# Mutations in a minibinder against a cyanobacterial HNH endonuclease

The binder covers a largely helical surface of an HNH endonuclease from Cyanophyceae, where leucine, isoleucine and valine side chains lie among serines and aspartates. It is a 63-residue minibinder that faces this surface with its β-strands. All structures, and all judgments of whether a mutation strengthens, weakens or preserves binding, come from computation rather than measurement.

Target sequence: MPMQRERYPDDWDAIALQIKTEAGWKCQECGRECRRSGETLSDFIDRVVTETPSQLLDEIIDKPARFILTVAHLNHIPEDCRRENLKALCSVCHCRYDLKAMARKKRLKREYHGQQRLFDLDN

Starting binder sequence: QRMKFRILSFVSRYREGDRREYLFRAVDENGKEYDMILVFEDGKFFIDLYYNYKKVYEYVYVQ

Modelled complex:
Amino acid sequence: MPMQRERYPDDWDAIALQIKTEAGWKCQECGRECRRSGETLSDFIDRVVTETPSQLLDEIIDKPARFILTVAHLNHIPEDCRRENLKALCSVCHCRYDLKAMARKKRLKREYHGQQRLFDLDN
Amino acid sequence: QRMKFRILSFVSRYREGDRREYLFRAVDENGKEYDMILVFEDGKFFIDLYYNYKKVYEYVYVQ
Repeated sequence: MPMQRERYPDDWDAIALQIKTEAGWKCQECGRECRRSGETLSDFIDRVVTETPSQLLDEIIDKPARFILTVAHLNHIPEDCRRENLKALCSVCHCRYDLKAMARKKRLKREYHGQQRLFDLDN
Repeated sequence: QRMKFRILSFVSRYREGDRREYLFRAVDENGKEYDMILVFEDGKFFIDLYYNYKKVYEYVYVQ
């Protein structure tokens, strides 16, 4: 999904870093450990290998991009950086959250247009 | 590159200079077990698989 950077505050990078740091560099949905800013894949593996279940180690090796921590706006409004609207999510959970919101938006839009057409016919 | 092995356990780690190694026990689709060494060196990583102390597979990845 393209990022509309101009809608984000000038200090967004600092806000995002604070949210990720307060989350302990873990996804706040699924709990997976994520790579810290500037951490190489080898540094990440070295940090987590002894505490990470085997099936997750497979995923780290095969799909390392899934272990990048991002910050999601829960209401999808980039300007709204209140703490209760921000959640640190791994790329998998963030993508799943966005896809569910897109599907809900499409359903609501179809329902609205259906209702509006009925009223338009009365006009 | 797709990996067709599953990690069973972490065994040990080793570091020498810029080279880092992680030794795992691993298993293939048929239940055959291997020693798997994940190696990081020079901005690349690769996986060496050993059976009966002989290297039988090597997979190269880019970070």

Target residues are labelled as such, and all others belong to the binder. Each variant is built from and compared with the working design, the best one up to that point.

## Y22F and K44Y

Y22, on strand 2, lies against target I45 and D46 and hydrogen-bonds to the backbone of target S42. K44, on strand 4, has no steady contact. Relative to the working design, predicted binding deteriorates sharply, and the pair is dropped. No reliable bound structure emerges. Phenylalanine lacks tyrosine's hydrogen-bonding hydroxyl, but a double mutation cannot show that this is the cause.

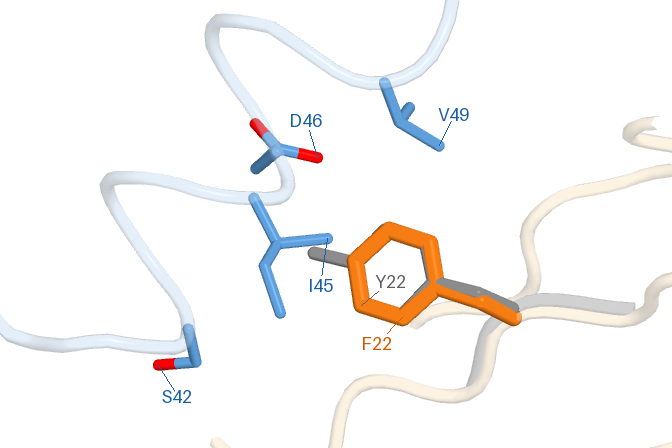
Y22F overlaid on the earlier pose, with the old side chain gray, the new one orange, and target S42, I45, D46 and V49 blue. Only one of the repeated predictions is pictured each time, with dashes for its possible hydrogen bonds; a bond that most other predictions lack is treated as absent in the text.

## R13N and F40L

R13, on strand 1, forms a salt bridge with target D46 and hydrogen-bonds to its backbone. F40, on strand 3, covers target L41, S42 and I45. With R13N and F40L, the binder is expected to bind far less strongly, so neither is kept. The complex cannot be modelled with confidence. Either the lost charge or the smaller nonpolar surface could be responsible.

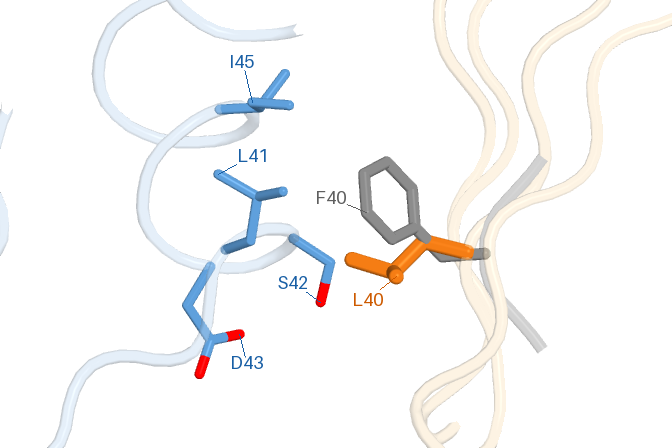
F40L overlaid on the earlier pose, near target L41, S42, D43 and I45.

## R13K and L38W

R13 pairs with target D46, while L38, on strand 3, touches target I61. When both mutations enter the binder, predicted affinity rises, and this becomes the working design. K13 keeps the salt bridge and hydrogen bond, and W38 reaches target I45 as well as I61. Elsewhere, F24 gains contact with target L57, and Y61 with target I61. Broader packing around a preserved charge pair may explain the gain, though neither mutation is isolated.

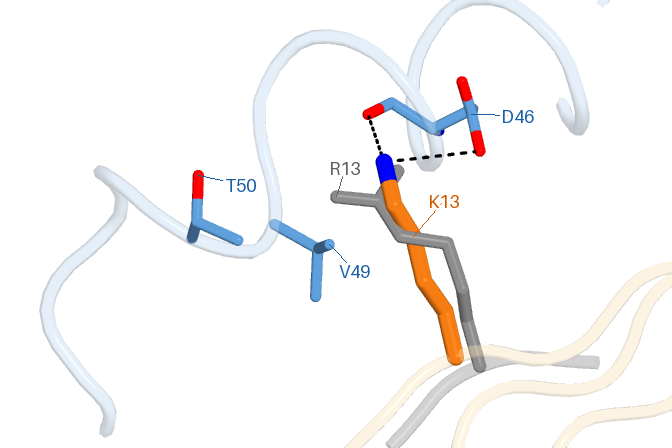
R13K beside target D46, V49 and T50.

## R6E and F10N

On strand 1, R6 grazes target D58, and F10 rests on target V49 and T50. The change is predicted to be strongly destabilizing for binding and is discarded. The binder's placement becomes uncertain. Asparagine probably covers a valine poorly, and glutamate may repel the nearby aspartate.

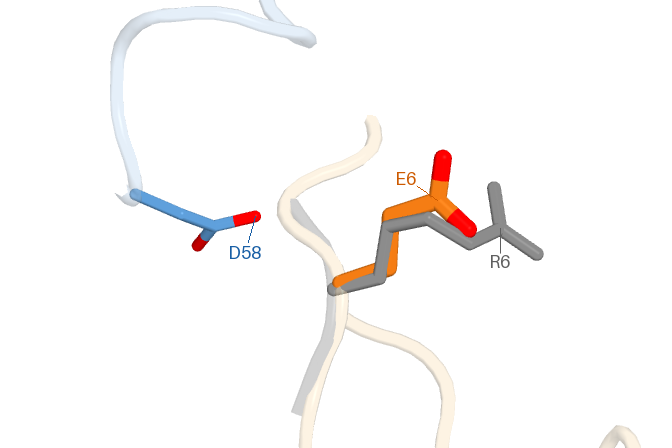
R6E overlaid on the earlier pose, near target D58.

## F24L and F45W

F24, on strand 2, contacts target V49 and L57, and F45, on strand 4, meets target I61. As a result of these mutations, computed affinity decreases greatly, and the working design stands. There is no dependable structure to inspect, but leucine may underfill one site, or tryptophan may crowd the other.

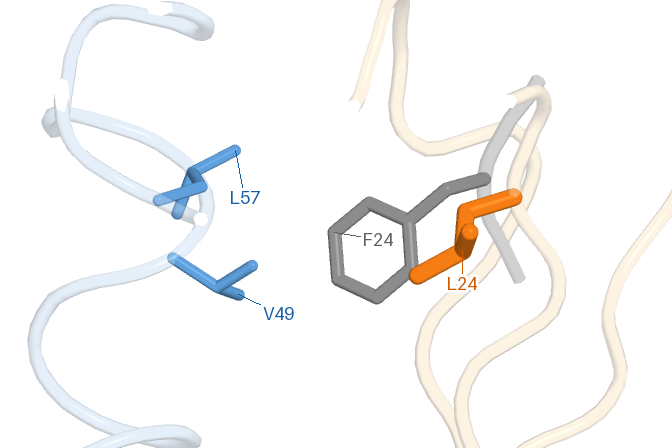
F24L overlaid on the earlier pose, near target V49 and L57.

## W38L and K44Y

W38 spans target I45 and I61, whereas K44 has no lasting partner. The variant is predicted to associate about as readily as the working design, which is retained. L38 touches only target I61, and Y44 makes no steady contact. F24 loses target L57, F45 shifts from target I61 to L41, and a backbone hydrogen bond to target S54 passes from L8 to I7. These changes may offset one another, and the large ring at position 38 appears dispensable.

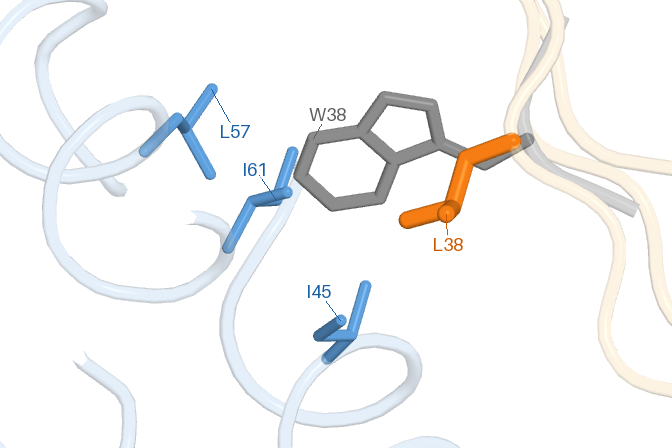
W38L beside target I45, L57 and I61.

## S9L and F40Y

S9, on strand 1, brushes target S54, and F40 sits against target L41, S42 and I45. Compared with the working design, modelled binding deteriorates severely, and both mutations are set aside. No convincing complex forms in the model. A hydroxyl may be costly to bury against the target's leucine and isoleucine, although the bulkier L9 could also interfere.

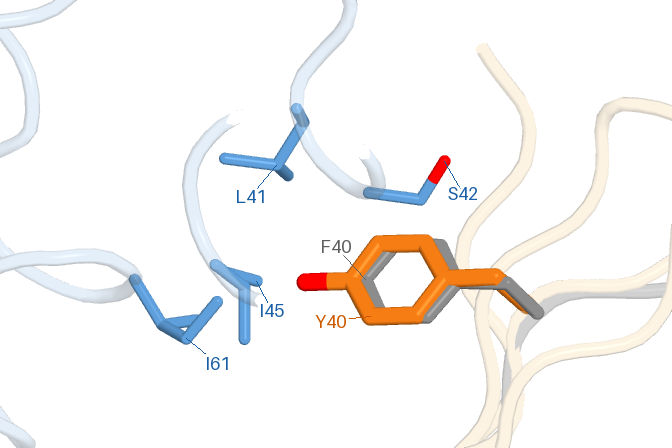
F40Y overlaid on the earlier pose, near target L41, S42, I45 and I61.

## M3P and I37L

Neither M3, in a loop, nor I37, on strand 3, has a steady target contact. If the binder carries both mutations, it is expected to bind more strongly, and both are carried forward. The new side chains also make no steady contact, but R2 gains a salt bridge with target D62, and F45 gains contact with target L41. Proline restricts the backbone and might help position neighbouring R2, though an indirect effect of L37 is also possible.

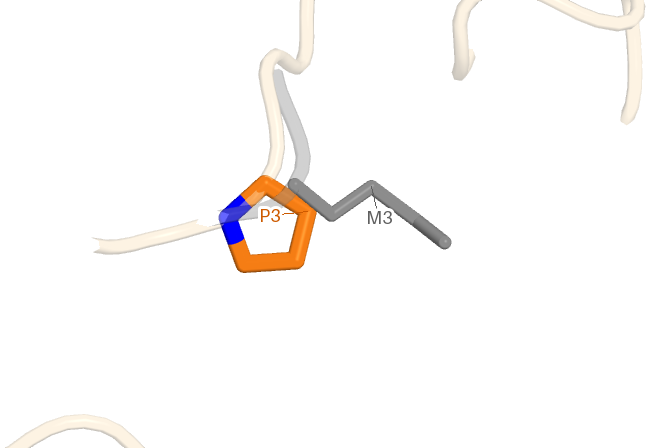
M3P, with no target residue close enough to draw.

## F10V and F45H

F10 covers target V49 and T50, and F45 now touches target L41 and I61. With valine and histidine in their places, predicted affinity falls steeply, and neither is adopted. The bound arrangement is unresolved. Both mutations plausibly weaken nonpolar packing, valine by being shorter and histidine by being more polar.

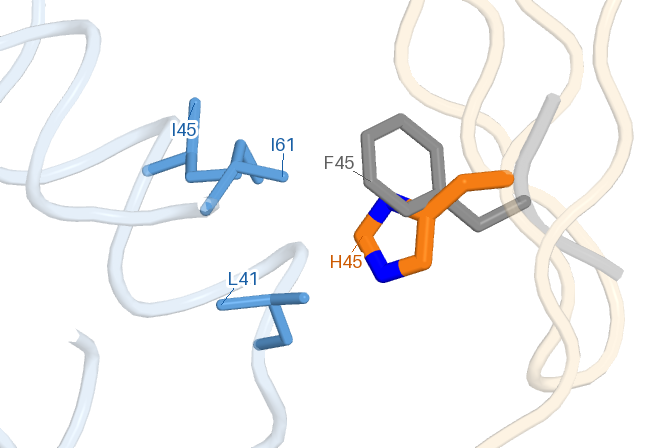
F45H overlaid on the earlier pose, near target L41, I45 and I61.

## F5G and F10I

The loop residue F5 lightly touches target D58, while F10 lies on target V49 and T50. The computed verdict is a large destabilization of binding, so the working design stays. The new contacts cannot be assigned reliably. Isoleucine is nonpolar but may not replace a flat ring, and glycine may loosen the loop.

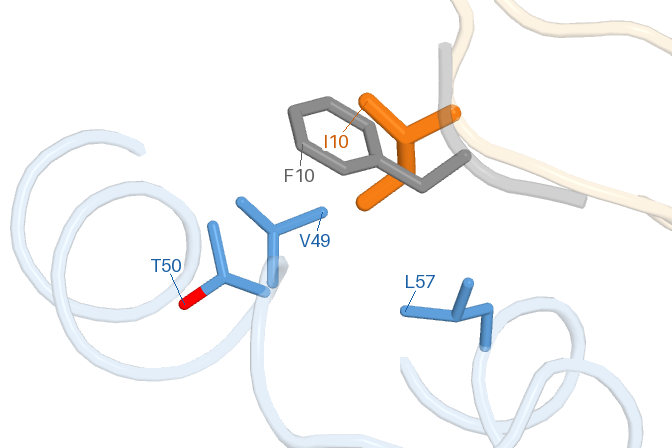
F10I overlaid on the earlier pose, near target V49, T50 and L57.

## Y22F

In the working design, Y22 contacts target I45, D46 and V49 and hydrogen-bonds to that aspartate. As a result of Y22F alone, predicted affinity increases, and the mutation is kept. F22 stays against target I45 and D46 without the hydrogen bond, and R20 gains packing against target S42. The hydroxyl's bond may not have repaid the cost of shedding water. The earlier loss with Y22F therefore seems to depend on its pairing with K44Y or on the sequence around it, in a way the contacts do not explain.

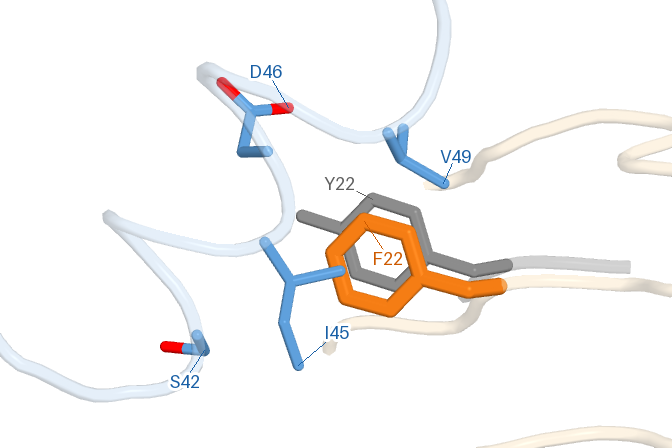
Y22F beside target S42, I45, D46 and V49.

## K13N and I47M

K13 engages target D46 through packing, a salt bridge and a hydrogen bond to its backbone. I47, on strand 4, only skims target I61. This variant is predicted to associate far less readily and is not retained. It yields no trustworthy structure. Asparagine is short and neutral, and its appearance here in a second large loss suggests that the charge pair matters, although M47 may contribute.

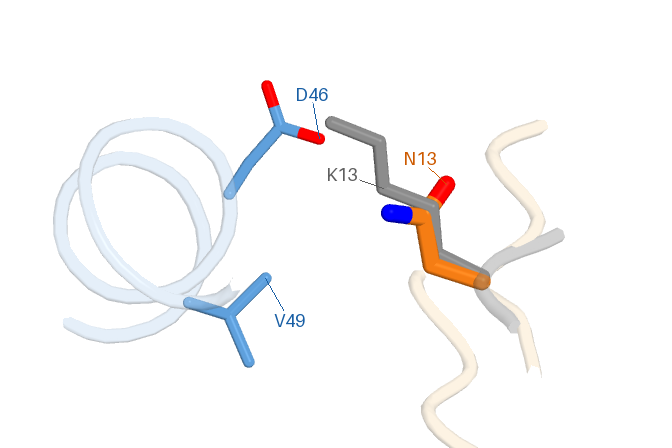
K13N overlaid on the earlier pose, near target D46 and V49.

## W38L and F45M

W38 contacts target I45 and I61, and F45 also leans on target I61. Relative to the working design, predicted binding improves, and both mutations are adopted. L38 touches target I61, while M45 only grazes target L41 and I61. R2 adds a salt bridge with target D58, and I7 adds packing on target S54. Slimmer side chains may let the binder settle differently. W38L gave no predicted gain alongside K44Y, so its partner or the intervening mutations probably matter.

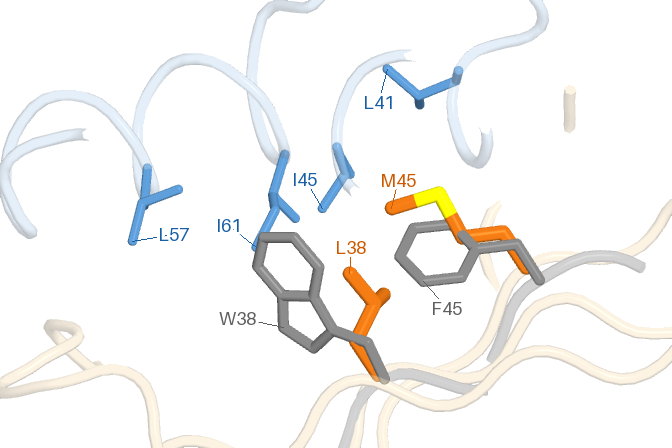
W38L and F45M beside target L41, I45, L57 and I61.

## F24Y

F24 rests against target V49. If it becomes tyrosine, the binder is expected to bind much less strongly, so phenylalanine stays. No well-defined complex is obtained, but the added hydroxyl is the only chemical difference. It probably lands among nonpolar target side chains, with too little room or no hydrogen-bond partner.

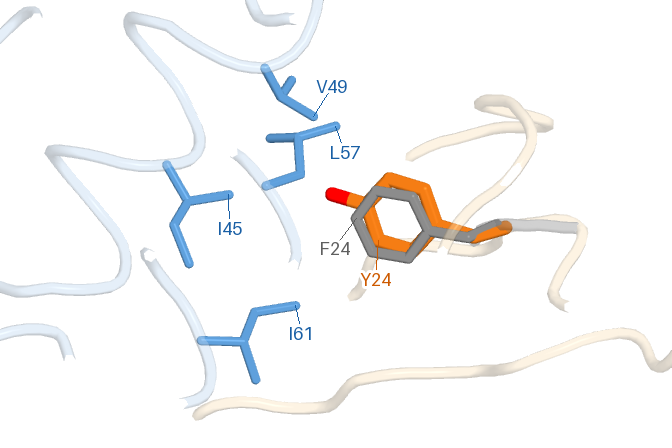
F24Y overlaid on the earlier pose, near target I45, V49, L57 and I61.

## L49I and V60I

L49, on strand 4, and V60, on strand 5, make no persistent contact with the target. When both become isoleucine, predicted affinity roughly holds, and the working design is unchanged. Neither new side chain engages the target, consistent with conservative changes outside the interface.

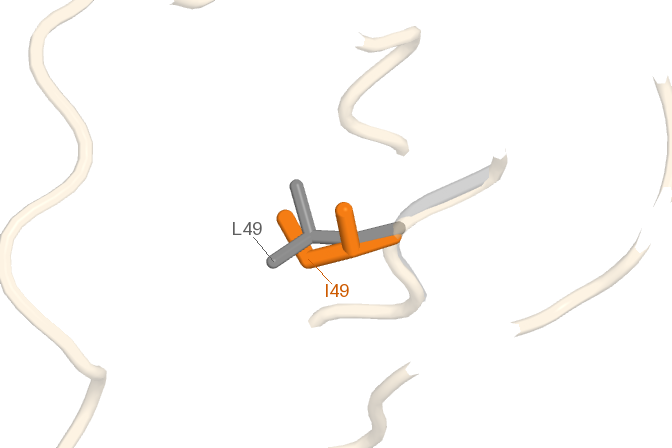
L49I, with no target residue close enough to draw.

## L8I and F40Y

L8, on strand 1, has marginal contact with target S54, and F40 covers target L41, S42 and I45. The pair is computed to be highly destabilizing for binding and is rejected. The binder cannot be placed reliably. Both variants containing F40Y fare poorly, which points to the hydroxyl without isolating it.

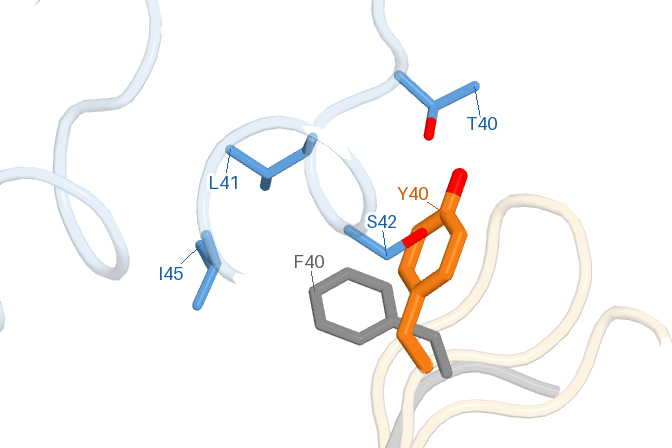
F40Y overlaid on the earlier pose, near target T40, L41, S42 and I45.

## R20Q and K44L

R20, on strand 2, lies along target S42 and D43, hydrogen-bonding to the serine's side chain and backbone and forming a salt bridge with the aspartate. K44 has no steady contact. Following these mutations, modelled affinity decreases sharply, and neither is kept. The model gives no clear binding mode. Losing arginine's charge and reach is the likelier cause, though K44L is not tested separately.

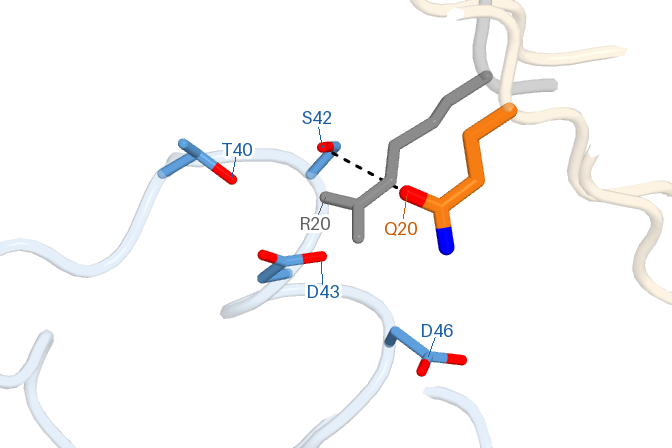
R20Q overlaid on the earlier pose, near target T40, S42, D43 and D46.

## L38W and Y61W

L38 contacts target I61, and binder Y61, on strand 5, just reaches target I61 and D62. The variant is predicted to associate less readily than the working design and is dropped. W38 meets target I45 and I61, and W61 lies against target I61, but R2 loses its salt bridge with target D58. Two bulky rings around one isoleucine may shift the binder enough to outweigh the added packing.

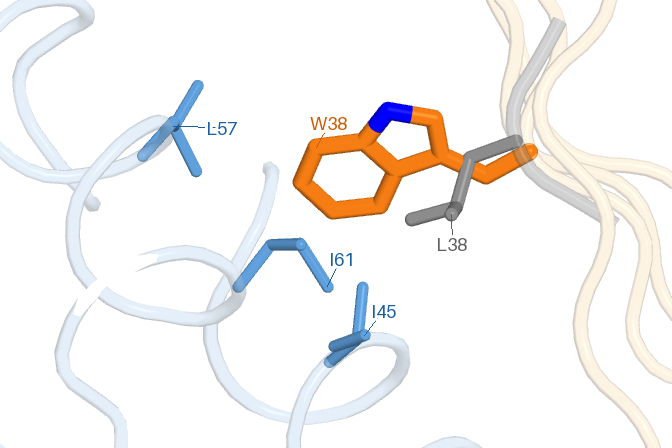
L38W beside target I45, L57 and I61.

## M3P, R13K, Y22F, I37L and F45M together

The best design overall carries these five mutations, with position 38 back at its original leucine. It is predicted to bind far better than the starting design, and its interface is modelled with confidence.

Final binder sequence: QRPKFRILSFVSKYREGDRREFLFRAVDENGKEYDMLLVFEDGKMFIDLYYNYKKVYEYVYVQ

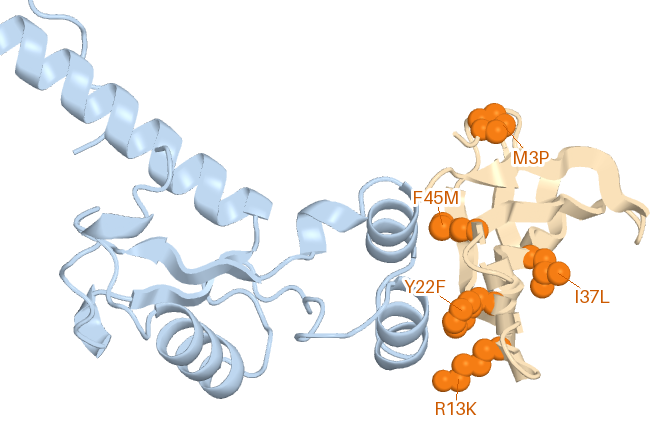
The final complex, with the target pale blue, the binder pale orange, and side chains that differ from the start as orange spheres.

## What the target wants from a binder

The predictions favor a nonpolar core of phenylalanines: F10 on target V49 and T50, F22 on target I45 and D46, F24 on target V49, and F40 on target L41, S42 and I45. L38 covers target I61, while I7 lies against target S54, L57 and D58 and makes backbone hydrogen bonds to the serine and aspartate. Around this core they favor long, positively charged side chains, with K13 at target D46, R20 at target D43, and R2 at target D58 and D62.

The clearest thing to avoid is a hydroxyl on the ring at position 24, and phenylalanine is also preferred to tyrosine at 22 when compared directly. Paired mutations argue less conclusively against smaller residues at 10, 24 and 40, tyrosine at 40, and neutral amides at 13 and 20. Position 38 accepts leucine or tryptophan depending on its neighbours, and position 45 accepts phenylalanine or methionine, but more bulk around target I61 does not reliably improve predicted binding.